Designing a nanobody against a DUF3471 domain

How do you grip a surface that is greasy in some places and charged in others? Our target, a DUF3471 domain-containing protein from an Acidobacteriota bacterium, offers strands and loops where hydrophobic side chains sit among acids and bases. A binder has to cover the first kind without stranding the second away from water. Every structure and outcome here comes from computation, and none from measurement.

The target sequence is: MSGFHQLRDFRYRLTVDTAVISTLNGKPRVVTIPAKSTITILDGPFNGARLVEIFWEGKTLMMFTADLKAHAELVDRKKMGISD

Our starting nanobody is: QVQLQESGGGLVQAGGSLRLSCAASGTISSLVFVGWYRQAPGKERELVAGILNDGSTFYADSVKSRFTISRDNAKNTVYLQMNSLKPEDTAVYYCAALKSFRDGNFYWGQGTQVTVSS

Structure prediction before any mutation:
């Protein structure tokens, strides 16, 4: 995999409780995702490769890429159901 | 269009305290995020603390309970109170801001050196 534009649909497991940002209703607030949770990358990175959009528990959230690098382990890519 | 100016860095003994300030040239309450990053030699720039426009805050695990971020909208300034400083807190500290989470770039200050001696 080369470059950040190819992160979409990759799934990561968080190794620690991780603060992320909800932008629901245009009102940013902090949300904490528990350790061992699995997240999916939806879009990004944004803002000079410092933010990604993620999906977790039915929520779309913004996560700092620094937290992804420090607190997440790659699991797989969500498109596992694609037949050959 | 947003300019950020840090102050308050310096040399401090371990166990000591320091307060960093970040003054913004634009209206700070219109920024969706203001915060602090730091970069130690040989390491990538890492998020330290952030404050959102609703006043909610978050911190890196390594600084929780020791550092406090706060904002004074009347002064267009964000502060980082750093207590119980350790040598591993030594880094250049950057103020950072966003107008939008999806578009644009971070606005960065020039950085201020914090050195914690034993």

Residues are numbered sequentially along each chain, with no antibody numbering scheme. Every replacement is in the binder, and each variant is made from, and compared with, the best design so far.

1. We begin with methionine in place of Arg102, a CDR3 residue that forms salt bridges with the target's Asp43 and Glu53 and rests against its Phe46. The change seems to hurt predicted binding. No reliable pose emerges, but methionine is long and uncharged, so the likely cost is leaving both acids without their partner.

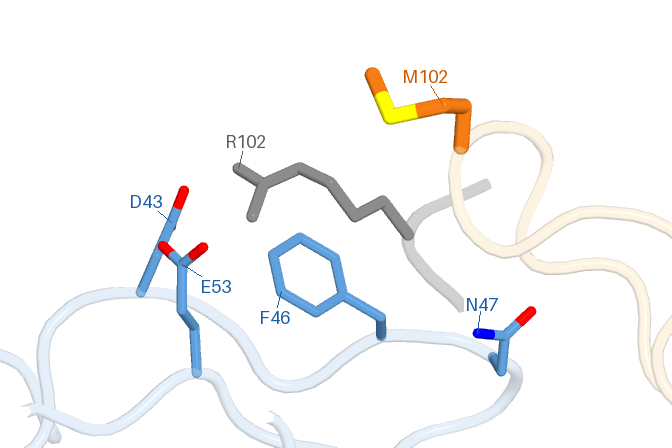
Methionine in place of Arg102, laid onto the earlier pose, with the old side chain gray, the new one orange, and target Asp43, Phe46, Asn47 and Glu53 blue. Dashes in these pictures mark polar contacts in a single prediction; a bond that most other predictions lack is treated as absent in the text.

2. Next comes serine in place of Asn53, which sits in CDR2 and only grazes the target's Pro28. The modelled complex is likely tighter, and we keep the serine. It too just brushes Pro28, while the binder's Phe58 loses contact with the target's Ala19, so the contacts do not explain the gain.

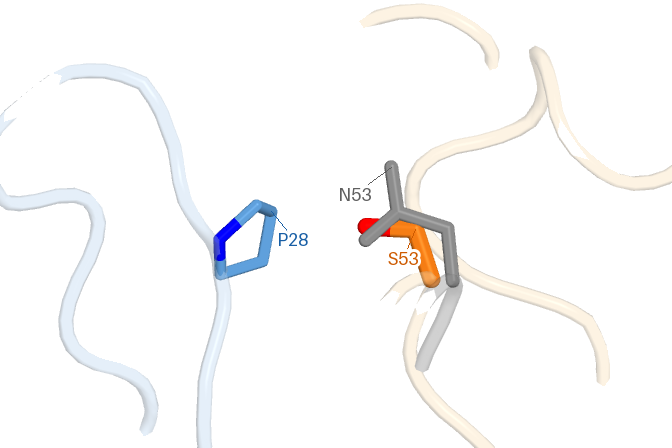
Serine in place of Asn53, beside target Pro28.

3. Now take serine in place of Gly104, a CDR3 residue in faint contact with the target's Asn47 and Gly48. In the prediction, this variant roughly matches the best design so far, and glycine stays. Serine just reaches Asn47, suggesting room for a small side chain but little for it to do.

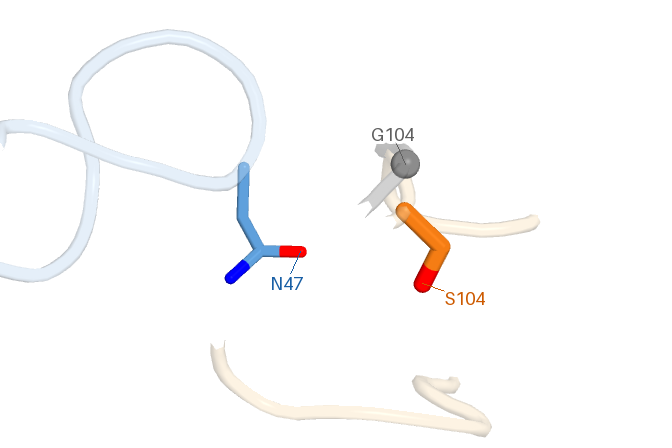
Serine in place of Gly104, beside target Asn47.

4. Here CDR3 receives histidine in place of Leu98 and methionine in place of Phe101. Leu98 leans on the target's Asn47, while Phe101 covers its Ile21, Thr23, Pro28 and Met62 and makes a backbone hydrogen bond to Asn47. Carrying both, the binder is expected to attach far less firmly. The pose is uncertain. Losing a broad ring from a largely hydrophobic patch could be responsible, but we cannot separate the two replacements.

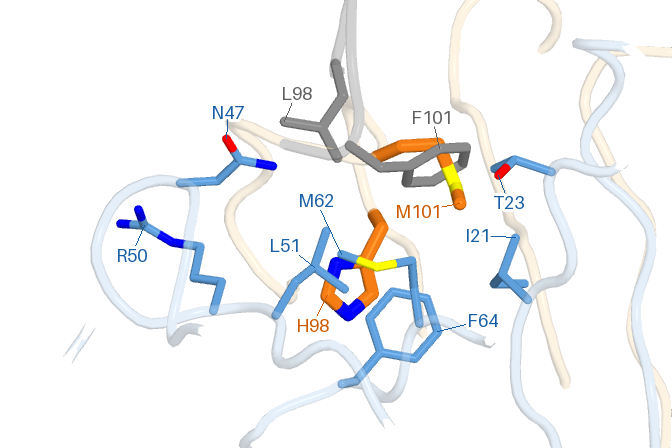
Histidine in place of Leu98 and methionine in place of Phe101, with target residues including Ile21, Thr23, Asn47 and Met62.

5. In CDR2, we put tyrosine in place of Asp54, which lies against the target's Arg29, and serine in place of Phe58, which contacts its Val30 and Phe64. The pair seems to hurt predicted binding badly, leaving no dependable pose. One replacement removes an acid beside a positive charge and the other removes hydrophobic cover, and either might matter.

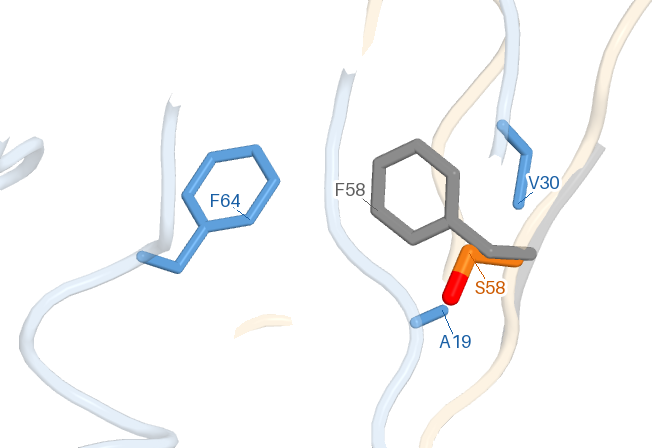
Serine in place of Phe58, laid onto the earlier pose, with target Ala19, Val30 and Phe64.

6. Consider valine in place of Phe101, the ring over the target's Ile21, Thr23, Pro28 and Met62. The complex is predicted to be much looser, and its geometry is uncertain. Because this replacement comes alone, we can infer that hydrophobicity is not enough here: short, branched valine probably cannot span the patch.

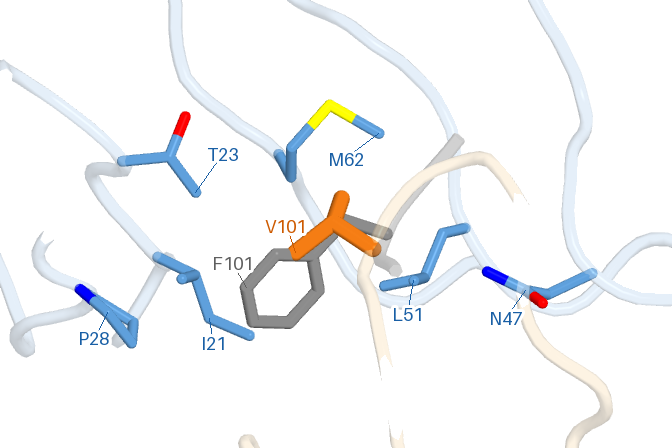
Valine in place of Phe101, with target residues including Ile21, Thr23, Pro28 and Met62.

7. This variant has leucine in place of Arg102, the partner of the target's Asp43 and Glu53, and aspartate in place of Phe106, which lies against its Asn47 and Arg50. It falls far short of the best design so far in the prediction, with no trustworthy pose. Two salt bridges and an aromatic contact are given up together, so this variant cannot apportion the loss.

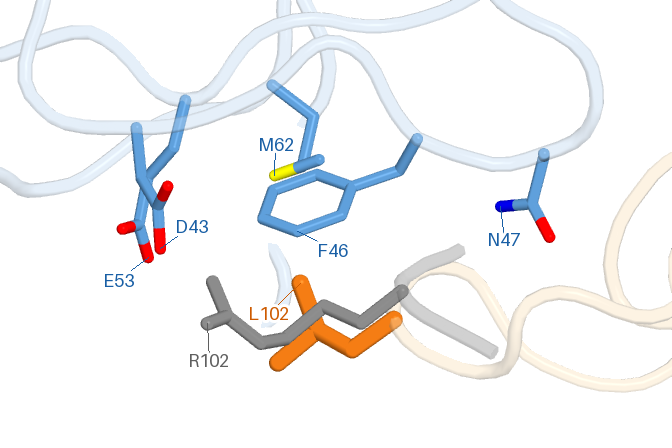
Leucine in place of Arg102, with target Asp43, Phe46, Asn47, Glu53 and Met62.

8. Now we take leucine in place of Arg102 by itself, again altering the residue that meets the target's two acids and Phe46. Carrying it, the binder is expected to hold far less firmly, and it finds no convincing pose. Leucine might suit Phe46, but it cannot pair with an acid. Since it suffices for a large loss, the previous variant says little about aspartate at 106.

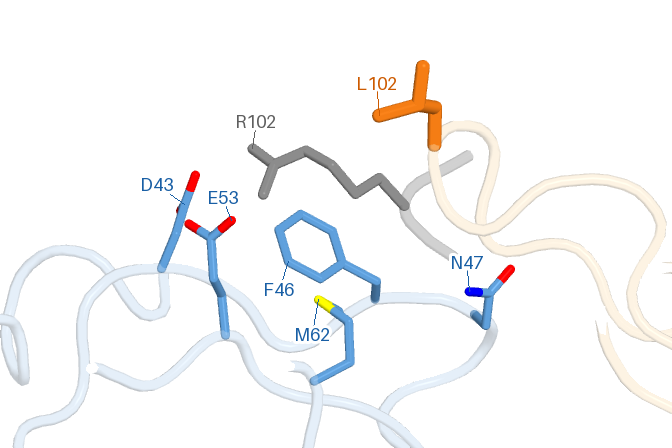
Leucine in place of Arg102, laid onto the earlier pose, with target residues including Asp43, Phe46 and Glu53.

9. We combine tryptophan in place of Asp54, next to the target's Arg29, with aspartate in place of Phe106, next to its Asn47 and Arg50. These changes seem to weaken predicted binding greatly, and the pose is unreliable. Tryptophan may crowd Arg29, or aspartate may be a poor substitute for a ring's packing. Neither is tested alone.

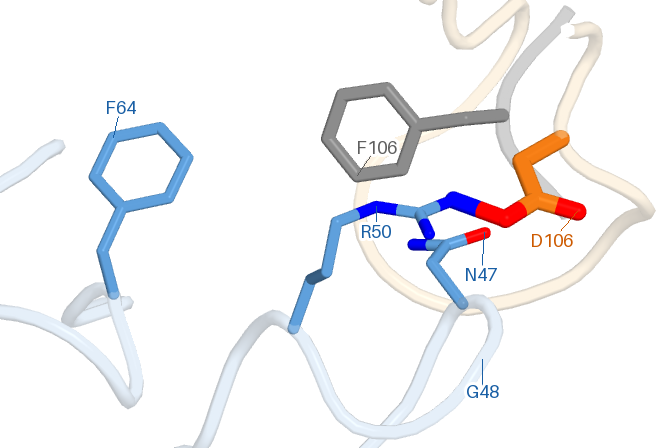
Aspartate in place of Phe106, with target Asn47, Gly48, Arg50 and Phe64.

10. Next is aspartate in place of Asn105, a CDR3 residue that hydrogen-bonds to the backbone of the target's Gly48. The modelled complex is likely tighter, and this becomes the best design so far. Aspartate keeps that bond and adds a salt bridge to the target's Arg50, plausibly because it brings a complementary charge in nearly the same shape. The backbones of binder residues 102 to 104 now bond to the target's Asn47, while that of Phe101 lets go. The binder's Arg45 also no longer sits near the like charge of Arg50.

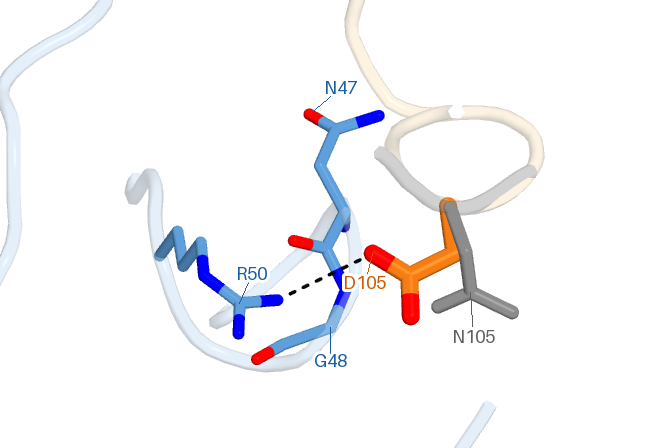
Aspartate in place of Asn105, with target Asn47, Gly48 and Arg50.

11. We now pair aspartate in place of Ser56 with alanine in place of Asp103. Ser56, in CDR2, touches the target's Val30 and hydrogen-bonds to its backbone, while Asp103 bonds through its own backbone to the target's Asn47. The variant is predicted to outperform the best design so far, and both replacements go forward. Those contacts survive, and Asp56 adds packing and a salt bridge with the target's Arg29, although the binder's Val32 and Tyr37 lose touch with Pro28 and Arg50, respectively. The new charge pair is an appealing explanation, but alanine may contribute too.

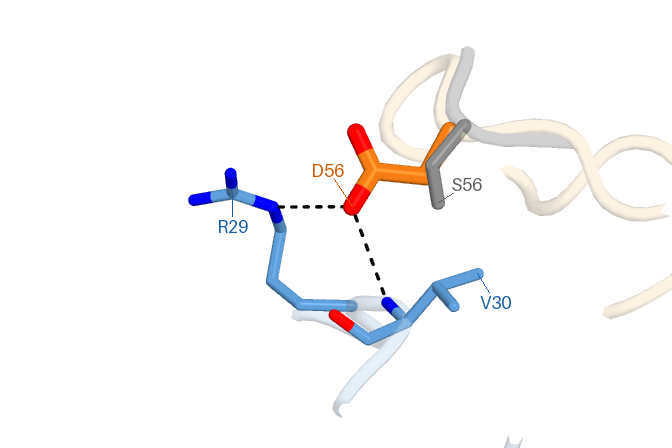
Aspartate in place of Ser56, with target Arg29 and Val30.

12. What about glycine in place of Ser100, whose backbone hydrogen-bonds to the target's Asn47? Carrying glycine, the binder is expected to attach much less firmly, and its pose is uncertain. Glycine could make the same bond, so the contacts give no direct explanation. Perhaps its flexibility unsettles CDR3.

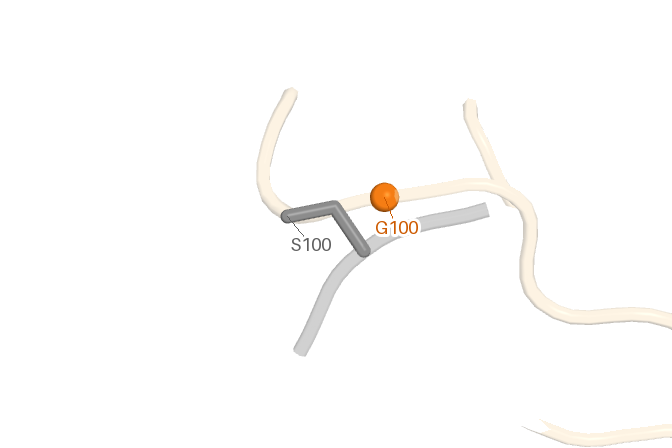
Glycine in place of Ser100, laid onto the earlier pose, with no target residue near enough to draw.

13. Back in CDR2, we try isoleucine in place of Phe58, which rests on the target's Val30 and Phe64. The change seems to do little to predicted binding, so phenylalanine stays. Isoleucine keeps Val30 and trades Phe64 for Ile21, and the binder's Tyr37 regains the target's Arg50. A sizeable hydrophobic side chain appears to suffice here, aromatic or not.

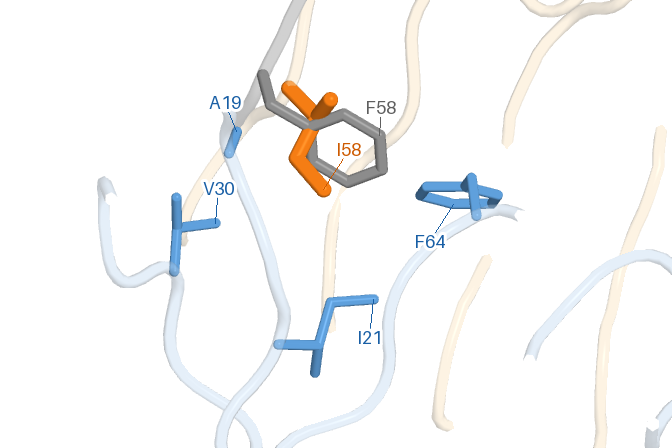
Isoleucine in place of Phe58, with target Ala19, Ile21, Val30 and Phe64.

14. Then comes serine in place of Arg102, which by now touches the target's Met62 and bonds through its backbone to Asn47, besides engaging Asp43, Glu53 and Phe46. The modelled complex is likely far looser, with no settled pose. Serine is polar, but presumably has neither the reach nor the charge for the two acids.

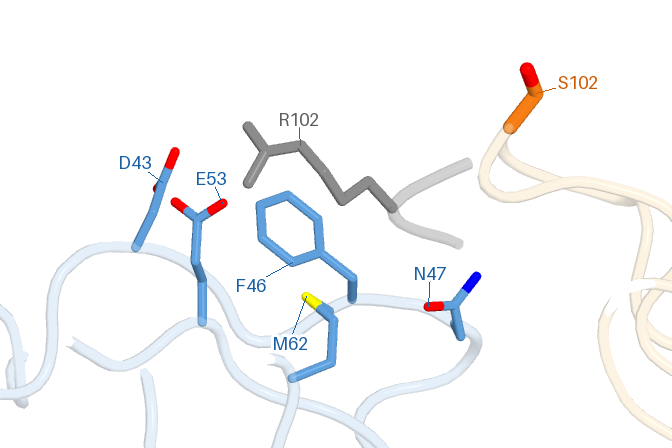
Serine in place of Arg102, laid onto the earlier pose, with target residues including Asp43, Phe46 and Glu53.

15. With histidine in place of Arg102, the same set of contacts is in question. The prediction puts this variant far below the best design so far. Histidine only skims the target's Asn47 and Met62, and both salt bridges are gone. Elsewhere, the binder's Asp105 loses its bridge to Arg50, while Phe58 picks up Ala19. Shorter and mostly neutral, histidine seems unable to stand in for arginine.

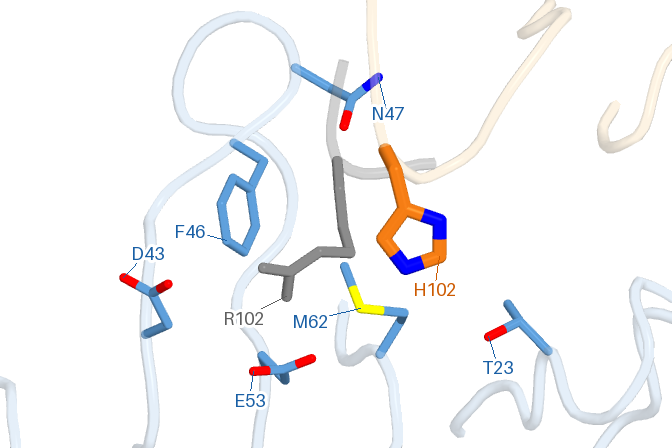
Histidine in place of Arg102, with target residues including Asp43, Asn47, Glu53 and Met62.

16. We turn to asparagine in place of Leu52, a CDR2 residue nestled against the target's Ile21, Pro28, Arg29 and Val30. Carrying it, the binder is expected to grip far less firmly, and no credible pose results. The two side chains are similar in size, so the likely trouble is a polar amide on a mostly hydrophobic surface.

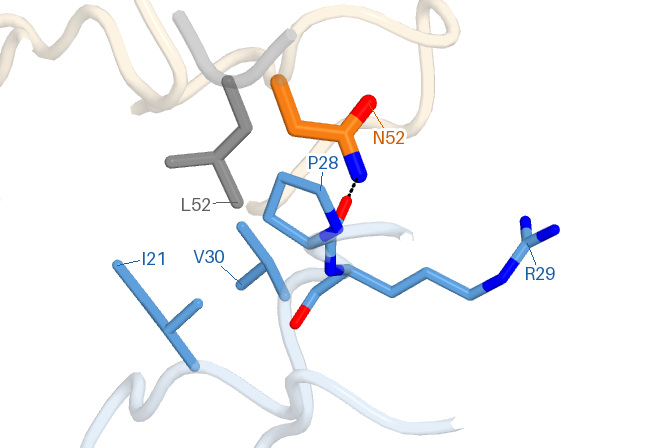
Asparagine in place of Leu52, with target Ile21, Pro28, Arg29 and Val30.

17. Another variant puts tyrosine in place of Leu98, beside the target's Asn47, and methionine in place of Arg102, opposite its Asp43 and Glu53. Together they seem to hurt predicted binding severely, and the pose is in doubt. Methionine was already unfavorable alone in an earlier design, so we cannot tell what tyrosine contributes.

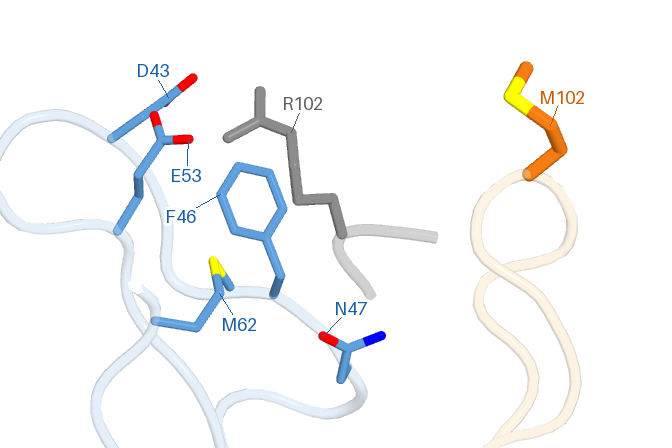
Methionine in place of Arg102, laid onto the earlier pose, with target residues including Asp43, Phe46 and Glu53.

18. Take glutamine in place of Phe101, whose patch on the target now includes Leu51, along with glycine in place of Arg102, the partner of the two acids. The complex is predicted to be far looser, without a well-defined pose. Losing both the ring and the charge fits the earlier results, though their shares are unknown.

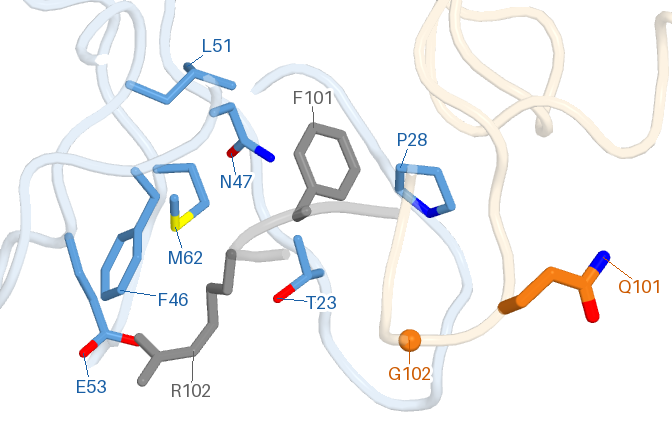
Glutamine in place of Phe101 and glycine in place of Arg102, laid onto the earlier pose, with target residues including Pro28, Leu51, Glu53 and Met62.

The best design overall is variant 11, which carries Ser53, Asp56, Ala103 and Asp105. It is predicted to bind far better than the starting nanobody, and its interface is modelled with confidence.

Its sequence is: QVQLQESGGGLVQAGGSLRLSCAASGTISSLVFVGWYRQAPGKERELVAGILSDGDTFYADSVKSRFTISRDNAKNTVYLQMNSLKPEDTAVYYCAALKSFRAGDFYWGQGTQVTVSS

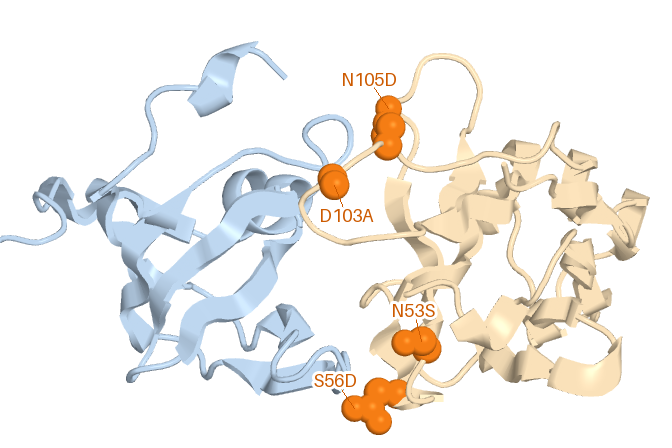
The whole final complex, with the target pale blue, the binder pale orange, and side chains that differ from the start as orange spheres.

So what does this target want? The predictions favor arginine at binder position 102, facing the target's Asp43 and Glu53, and a broad hydrophobic ring at 101, over Ile21, Thr23, Pro28, Leu51 and Met62. They favor leucine at 52 and a substantial hydrophobic residue, phenylalanine or isoleucine, at 58. The binder's Phe33, Leu47, Leu98, Phe106 and Trp108 supply further packing, though none is tested alone.

Around that core, the predictions favor acids facing the target's arginines: Asp105 for Arg50 and, with less direct evidence, Asp54 and Asp56 for Arg29. They also favor serine at 53, and a CDR3 that retains Ser100 and presents its backbone to the target's Asn47. What they warn against is giving up the arginine at 102, shrinking the ring at 101, making 52 polar, or putting glycine at 100.